# Stepwise edits to a nanobody against the flagellar protein FlhE

The target is the flagellar protein FlhE from Enterobacterales, numbered sequentially along the chain shown: MKRRVMAILALLPLMAQANDGAWSASARGPALSNAGVQASSQPLTASEKINGTMTLVYWRYELNGPAPAGLQARLCSSQRCVPLEGASGATRGLTNVSADEPLRFIFGVEGSGQLKRVLRVLNADVMVNYRGAQ

The starting binder is a nanobody, also numbered sequentially rather than by an antibody scheme: QVQLVESGGGLVQAGGSLRLSCAASGRTLKIYFEGWFRQAPGKERDIVAAILTFLGFTYYADSVKGRFTISRDNAKNTVYLQMNSLKPEDTAVYYCNAVVKKKKKKIRYVSWGQGTQVTVSS

Modelled complex:
Amino acid sequence: MKRRVMAILALLPLMAQANDGAWSASARGPALSNAGVQASSQPLTASEKINGTMTLVYWRYELNGPAPAGLQARLCSSQRCVPLEGASGATRGLTNVSADEPLRFIFGVEGSGQLKRVLRVLNADVMVNYRGAQ
Amino acid sequence: QVQLVESGGGLVQAGGSLRLSCAASGRTLKIYFEGWFRQAPGKERDIVAAILTFLGFTYYADSVKGRFTISRDNAKNTVYLQMNSLKPEDTAVYYCNAVVKKKKKKIRYVSWGQGTQVTVSS
């Protein structure tokens, strides 16, 4: 019996089950001159309408230098924020948020007064995985 | 469409090593992401390691940092997962996945292979 027939049949189901997807976006981040205030990136949005919910979100941002002590970074949908540890990572904390909901990074530095160096977020990036509704 | 074929799984004793391969074939599309996921019995499929080409960095789950290495051979269109210092909790079906962009269409497709079993005995 030729195994070639079985191999062809195995490929067809994989093609029919491709309902999940991903989108990515990049934005310039904000600048902060003072501790004790928050600043937001521009919104990070999908380029098209997507029916589905988020699963695993990858993120990163770049700073103009070493992270200051007390840096607080969060990745937020309209309803919920996830604290971010380090300058890159992955989170399931936005699971079940609508797949094409815009995301924003929010930055602050604990304390008060003027920072010794202006904190500039040069890039802020996401790749959002989602489970499709269809 | 991109077709993914995983290989290199098997049975290995704790402390041992395995190297998984994920060969991509089919129509050539721009690849944004390539990654390894695993699913243990009764658990959800979870990320192990990824190359996020569009972001220019590599991600590792905390449970595998320092033990696993993901790499790519562009000439063979193949992504590898080198797994060292294996533990029984690494036992799972391992899947590779890619996110690609069709030319002139901004549609990204997620393709899964059929998986390869890794079993780590104590």

All structures and binding outcomes described here come from computation; none was measured in an experiment.

## Step 1. Y32R

The edit replaced Tyr32, in the binder's CDR1, with arginine. By the model, the variant was more likely to bind than the starting design, and it became the template. Tyr32 had only grazed the target's Ser24, and Arg32 made no lasting contact with the target. Elsewhere, the binder's Ala50 came to rest against the target's Tyr58, while the binder's Val99 lost its contact with the target's Ala22. The edit exchanged an aromatic ring for a positively charged chain, but these contacts do not explain why that helped.

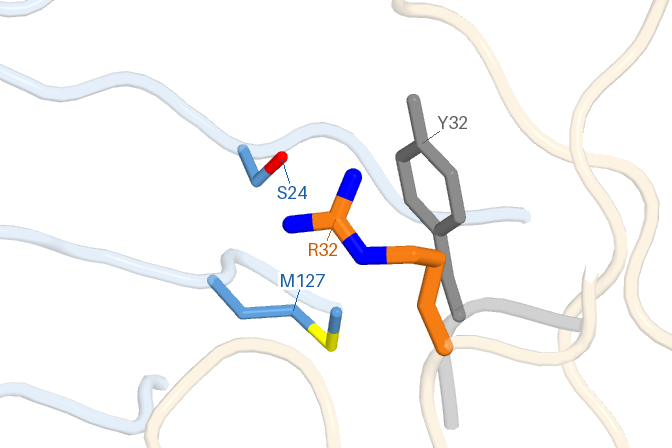
Close-up of Y32R with the old side chain in gray, the new one in orange and the target's Ser24 and Met127 in blue. Dashes in these pictures mark polar contacts in a single prediction; the text follows the consensus of the predictions, so the two can differ.

## Step 2. V110I

Here Val110, in the binder's CDR3, became isoleucine, a slightly larger side chain of the same oily character. The variant was superior to the template by the score, and the edit was carried forward. Val110 had lain against the target's Gly21, whereas Ile110 held no steady contact of its own.

The modelled gains lay elsewhere. The binder's Arg32 formed a hydrogen bond to the target's Ser24, its Glu44 formed a salt bridge with the target's Arg131, and its Phe57 reached the target's Gly89. In exchange, the binder's Ile47 left the target's Leu56, and its Ala50 left the target's Tyr58. The new polar and charged pairings may account for part of the improvement, since nothing at position 110 itself does.

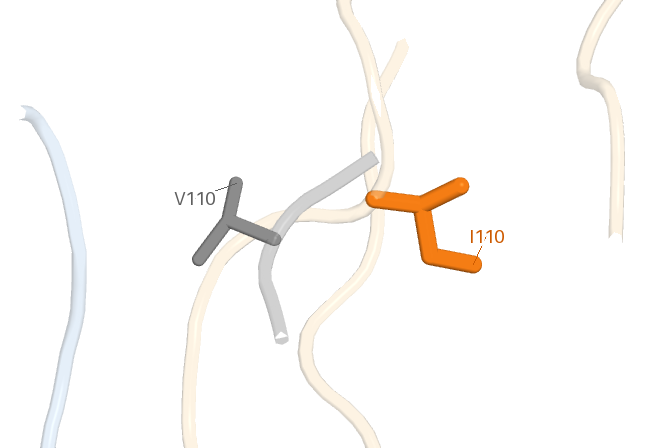
Close-up of V110I, with the old binder laid onto the new pose and no target residue close enough to be drawn.

## Step 3. I107M

Ile107, also in CDR3, was changed to methionine. The variant was predicted to bind worse than the template, which stayed as it was. Ile107 had been nestled against the target's Ala22. Met107 made only glancing contact with the target's Ala22 and Ser24, and the hydrogen bond from the binder's Arg32 to Ser24 disappeared. Both side chains are nonpolar, so a loss of oily character is not the issue. Methionine's longer, more flexible chain may simply have settled less firmly here.

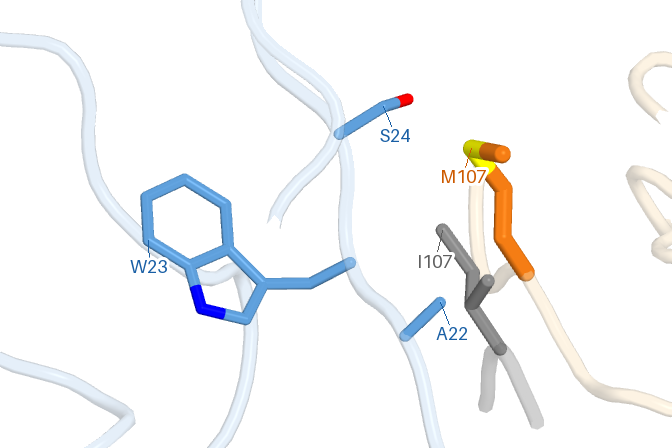
Close-up of I107M with the target's Ala22, Trp23 and Ser24.

## Step 4. V99I and K105G

Two CDR3 edits were made together: Val99 became isoleucine, and Lys105 became glycine. The pair was inferior to the template by a wide margin, and neither edit was kept.

In the template, the binder's Val99 touched the target's Ala22, and its Lys105 lay along the target's Ser47. After the edits, Ile99 only brushed the target's Met127, and Gly105 only brushed the target's Ala22, Trp23 and Ser24. The whole pose also shifted. The binder's Ile47 gained contact with the target's Leu56 and Tyr58, and its Phe57 gained contact with the target's Arg60. Against that, three template contacts were lost: Arg32 with the target's Ser24, Phe33 with the target's Tyr58, and Glu44 with the target's Arg131. Glycine has no side chain to replace the reach of lysine, which may have contributed, but this step alone cannot divide the loss between the two edits.

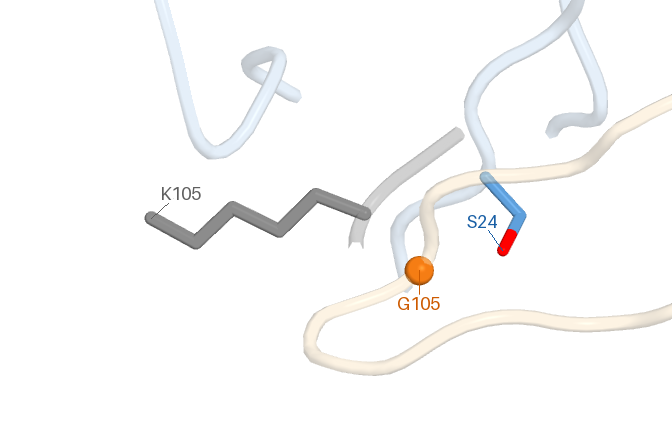
Close-up of K105G, with the old binder laid onto the new pose and the target's Ser24 drawn.

## Step 5. L55V

Leu55, in the binder's CDR2, was changed to valine. The variant was far less likely to bind, by the model, and the template was unchanged. Leu55 had sat against the target's Tyr58, Trp59 and Asp125, while its backbone made a hydrogen bond to the target's Arg60. With Val55, the model could not place the binder reliably, so no new contacts can be described. Valine is nonpolar like leucine but branches right beside the backbone, and that difference in shape may be poorly tolerated at this position.

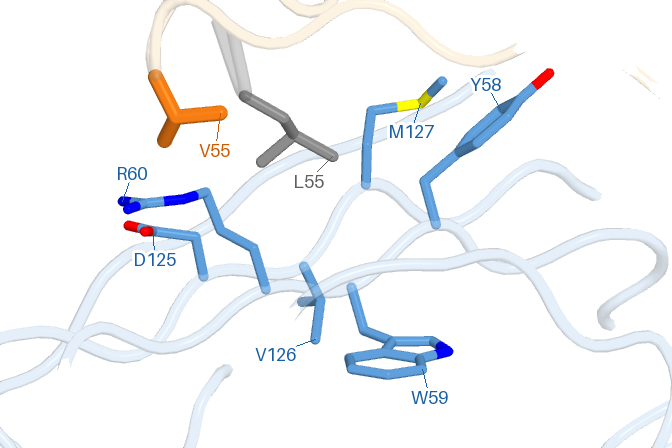
Close-up of L55V with the target's Tyr58, Trp59, Arg60, Asp125, Val126 and Met127.

## Step 6. K105G

This step made the Lys105 to glycine edit on its own, with Val99 left in place. The variant was predicted to bind much more weakly than the template, and the edit was not kept. The contact between the binder's Lys105 and the target's Ser47 vanished, and Gly105 put no steady contact in its place. The hydrogen bond from the binder's Arg32 to the target's Ser24 was lost as well, though the binder's Leu55 now touched the target's Arg60.

K105G was therefore enough by itself to cause a large predicted loss, while the share due to V99I in the earlier pair remains unknown. The likely reason is the missing side chain, perhaps together with the extra freedom glycine gives the loop.

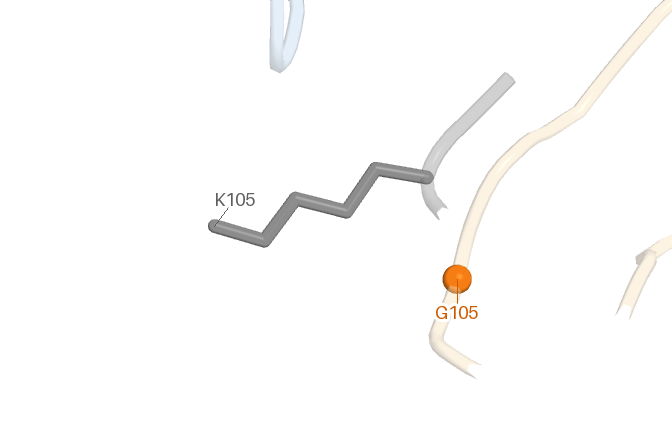
Close-up of K105G as a single edit, with the old binder laid onto the new pose and no target residue close enough to be drawn.

## Step 7. L55I

Leu55 was edited again, this time to isoleucine. The result was far inferior to the template by the score, so leucine stayed. Of the template's contacts at this position with the target's Tyr58, Trp59 and Asp125, none remained, and the backbone hydrogen bond to the target's Arg60 was also gone. Ile55 merely rested against Arg60. One contact was gained elsewhere, between the binder's Ile107 and the target's Ser24.

Isoleucine has as many carbons as leucine, so lost bulk cannot be the explanation. Like valine, it branches beside the backbone, and this shared feature could explain why both replacements failed to hold leucine's place.

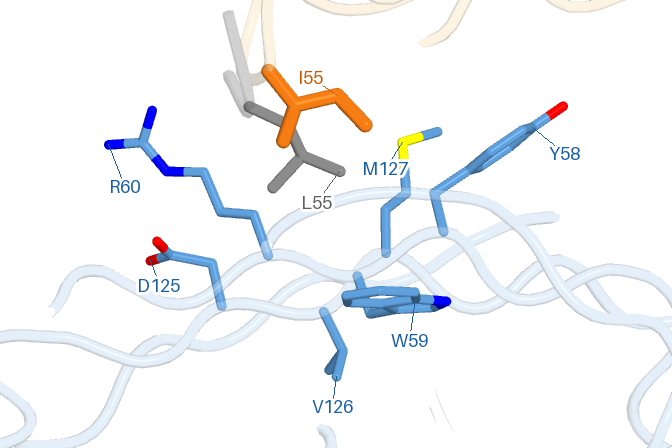
Close-up of L55I with the target's Tyr58, Trp59, Arg60, Asp125, Val126 and Met127.

## Step 8. F54G

Phe54, next to Leu55 in CDR2, was replaced by glycine. By the model, the variant was much less likely to bind, and the template was retained. Phe54 had been in contact with the target's Ser24 and Asp125. With glycine there, the model gave no dependable pose, so the new interface cannot be read. The edit removed a large aromatic side chain and also made the backbone more flexible; that added flexibility may have unsettled the loop.

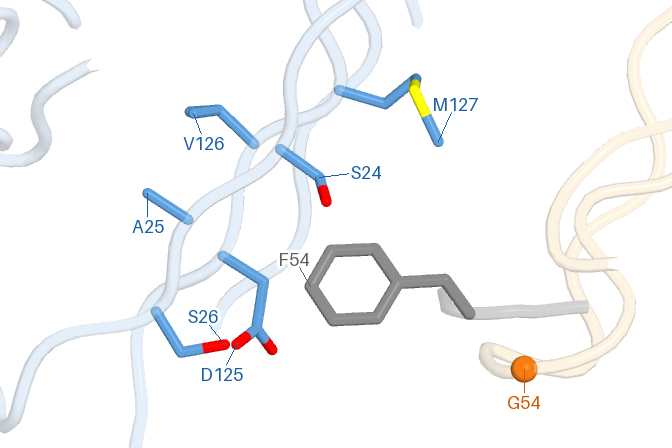
Close-up of F54G, with the variant laid onto the earlier design's pose and the target's Ser24, Ala25, Ser26, Asp125, Val126 and Met127 drawn.

## Step 9. R108M and Y109K

Two neighbouring CDR3 residues were edited together: Arg108 became methionine, and Tyr109 became lysine. The variant was predicted to bind better than the template, and both edits were carried forward.

Arg108 had only skimmed the target's Ala22. Met108 lay against the target's Ala22, Trp23, Ser24 and Met127, and its backbone formed a hydrogen bond with the backbone of Ala22. Tyr109 had the opposite history: it had touched the target's Asp20 and Gly21 and made a hydrogen bond to the target's Asn129, but Lys109 had no steady contact.

The pose shifted too. On the binder, Phe37 and Ile47 both reached the target's Leu56, and Phe57 reached the target's Trp59. The binder's Arg32 lost its hydrogen bond to the target's Ser24, Glu44 its salt bridge with the target's Arg131, and Leu55 its contact with the target's Tyr58. A nonpolar methionine plausibly suits the surface around Trp23 and Met127 better than a charged arginine does, but the two edits were never tested apart.

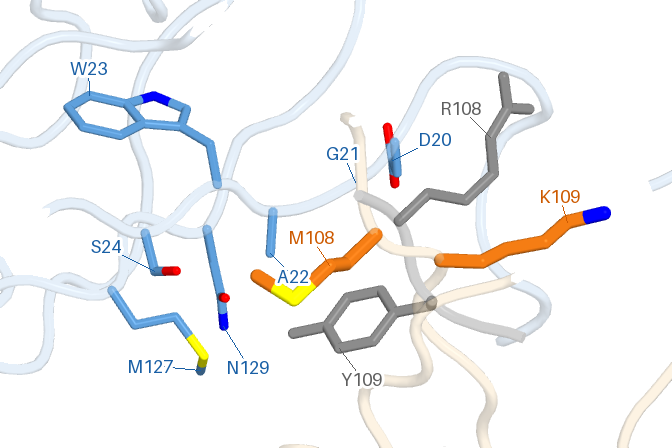
Close-up of R108M and Y109K with the target's Asp20, Gly21, Ala22, Trp23, Ser24, Met127 and Asn129.

## Step 10. Y59G

Tyr59, in CDR2, was changed to glycine. The variant was inferior by the score, and the edit was dropped. Tyr59 had rested on the target's Gly89 and Ala90, and Gly59 had no steady contact. Three further contacts went with it: the salt bridge between the binder's Asp46 and the target's Arg92, and the contacts of the binder's Ile47 and Phe57 with the target's Leu56 and Trp59, respectively. The simplest reading is that glycine left the surface once covered by the tyrosine ring without a partner.

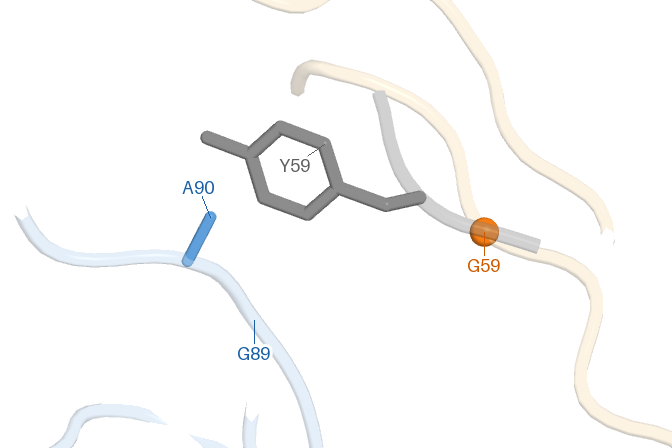
Close-up of Y59G with the target's Gly89 and Ala90.

## Step 11. Y59Q

The same tyrosine was next changed to glutamine. This variant, too, was predicted to bind more weakly than the template, which did not change. Gln59 kept the contact with the target's Gly89 but lost the one with Ala90, and the binder's Ile47 again came away from the target's Leu56. Glutamine has a side chain, but a polar one without an aromatic ring, and it may cover this small, flat patch less well.

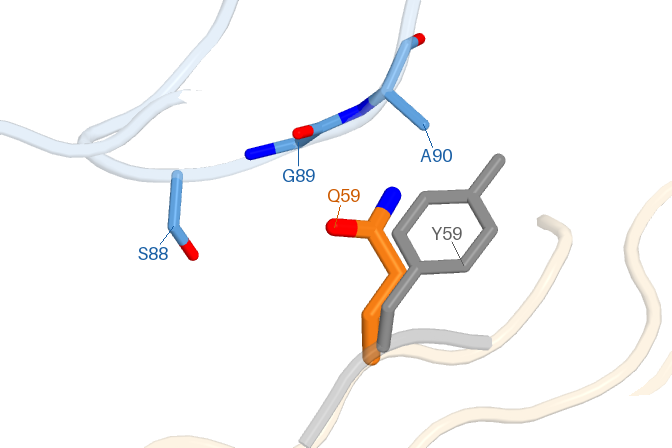
Close-up of Y59Q with the target's Ser88, Gly89 and Ala90.

## Step 12. F54P and I107E

This step paired a CDR2 edit, Phe54 to proline, with a CDR3 edit, Ile107 to glutamate. By the model, the variant was far less likely to bind, and neither edit was kept.

Phe54 had touched the target's Ser24 and Met127, and Pro54 kept only Met127. In the template, Ile107 lay against the target's Glu48, Ile50 and Tyr130. Glu107 instead placed a negative charge near the target's Glu48, which is also negative. The binder's Leu55 gained the target's Tyr58 and its Ile110 gained the target's Asp20, while its Val99 lost the target's Met127. Repulsion between the two glutamates is a plausible cause, although the proline may have done part of the harm.

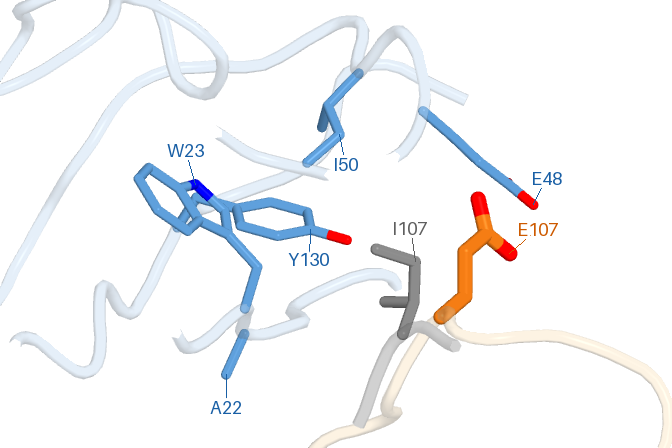
Close-up of I107E with the target's Ala22, Trp23, Glu48, Ile50 and Tyr130.

## Step 13. K106Y

Lys106, in CDR3, was changed to tyrosine. The score barely distinguished the variant from the template, and lysine was kept. Lys106 had lain along the target's Glu48; Tyr106 touched both Glu48 and the neighbouring Ser47. The slightly broader contact of the ring may have offset the loss of a positive charge beside a negative residue.

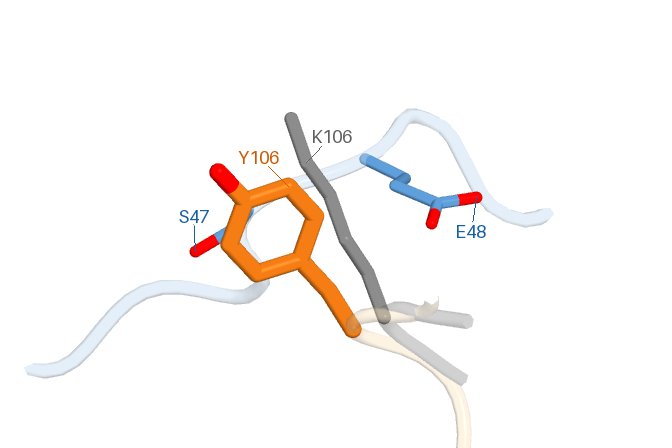
Close-up of K106Y with the target's Ser47 and Glu48.

## Step 14. L52M and Y59R

Two CDR2 edits were combined: Leu52 became methionine, and Tyr59 became arginine. The pair was predicted to bind worse than the template, and both edits were set aside. Met52 preserved leucine's contact with the target's Tyr58. Arg59 stayed against the target's Gly89 but lost Ala90, and the binder's Ile47 and Phe57 lost the target's Leu56 and Trp59. The loss of the tyrosine ring is the likelier source of the decline, given the unchanged contact at position 52, but L52M was not tested alone.

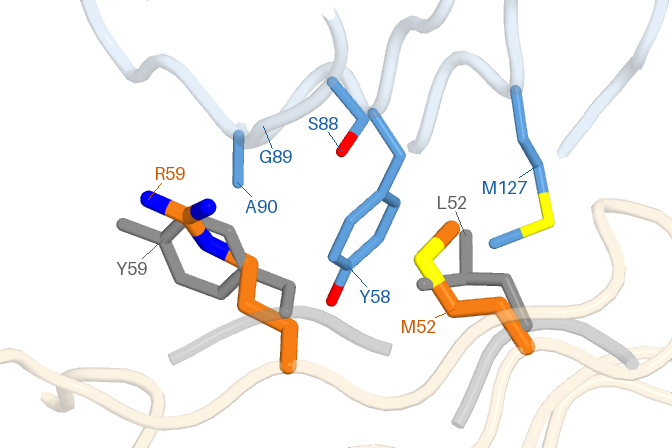
Close-up of Y59R and L52M with the target's Tyr58, Ser88, Gly89, Ala90 and Met127.

## Step 15. F54A

Phe54 was edited once more, to alanine. The variant was superior to the template by the score, and Ala54 was carried forward. The phenylalanine's contacts with the target's Ser24 and Met127 were lost, and alanine made no steady contact. Next door, however, the binder's Leu55 gained the target's Tyr58, Trp59 and Val126. Removing the bulky ring may have let Leu55 settle more fully, while alanine avoids the added flexibility of glycine.

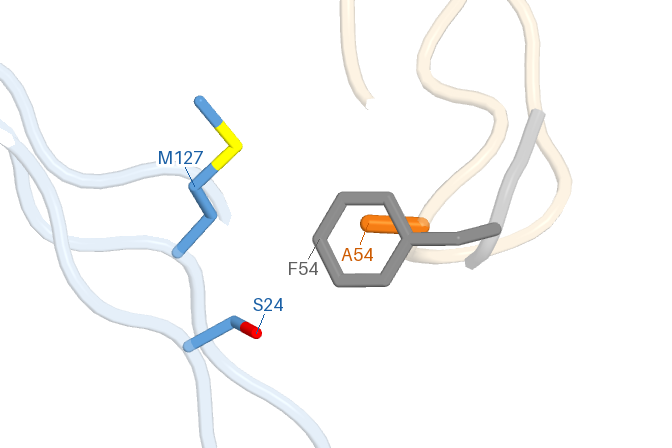
Close-up of F54A with the target's Ser24 and Met127.

## Step 16. F33A

Phe33, in CDR1, was changed to alanine. The model rated the variant more likely to bind than the template, and the edit was kept. Phe33 had touched the target's Tyr58 and Met127, and Ala33 retained only Met127. The binder's Ala50 took up contact with Tyr58, while its Ile110 reached the target's Asn129 and formed a backbone-to-backbone hydrogen bond with the target's Asp20. The binder's Met108 lost the target's Ser24. The smaller side chain may have made room for Ala50 to approach Tyr58.

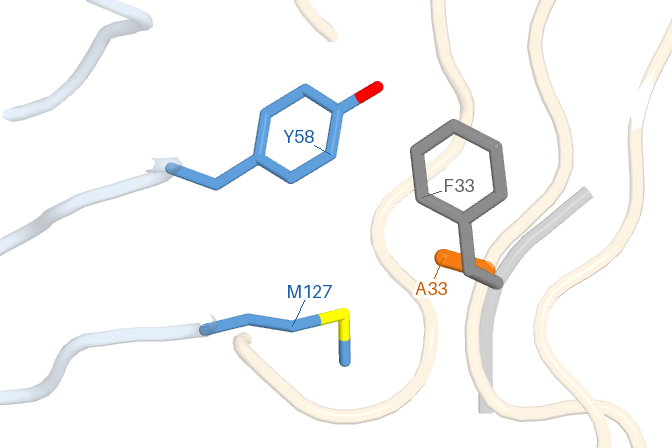
Close-up of F33A with the target's Tyr58 and Met127.

## Final design and what the target favors

The last template was the best design overall, and it was predicted to bind far better than the starting design. It carries Y32R, F33A, F54A, R108M, Y109K and V110I: QVQLVESGGGLVQAGGSLRLSCAASGRTLKIRAEGWFRQAPGKERDIVAAILTALGFTYYADSVKGRFTISRDNAKNTVYLQMNSLKPEDTAVYYCNAVVKKKKKKIMKISWGQGTQVTVSS

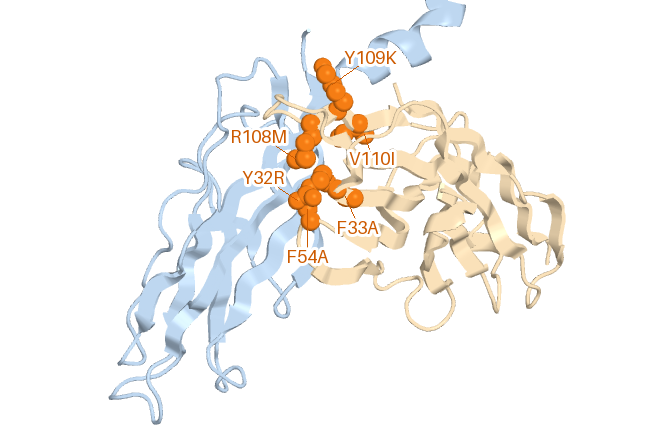
The whole final complex, with the target in pale blue, the binder in pale orange and the side chains that differ from the start shown as orange spheres.

The predictions favor a binder that covers the target's nonpolar surface around Leu56, Tyr58, Trp59 and Met127 with well-shaped oily side chains. Position 55 is central: leucine was strongly preferred over both valine and isoleucine. Its neighbour at 54 did better as a small alanine than as phenylalanine, but glycine was very unfavorable on an earlier template. Alanine was also favored at position 33.

Position 59 calls for tyrosine against the target's Gly89 and Ala90. Glycine and glutamine each lowered the prediction, as did arginine when paired with L52M. In CDR3, isoleucine suits position 107; methionine was worse, and glutamate, tested only alongside F54P, risks repulsion from the target's Glu48. Lysine at 105 should not be traded for glycine, whereas position 106 accepted lysine or tyrosine about equally.

Methionine at 108 and lysine at 109 were favored as a pair, with methionine making the visible contacts. Isoleucine at 110 and arginine at 32 were also favored, for reasons the contacts leave unclear. Finally, the modelled framework contacts with the target's Arg92, a salt bridge from Glu44 and a backbone hydrogen bond from Arg45, seem sensible to preserve, though neither residue was ever edited.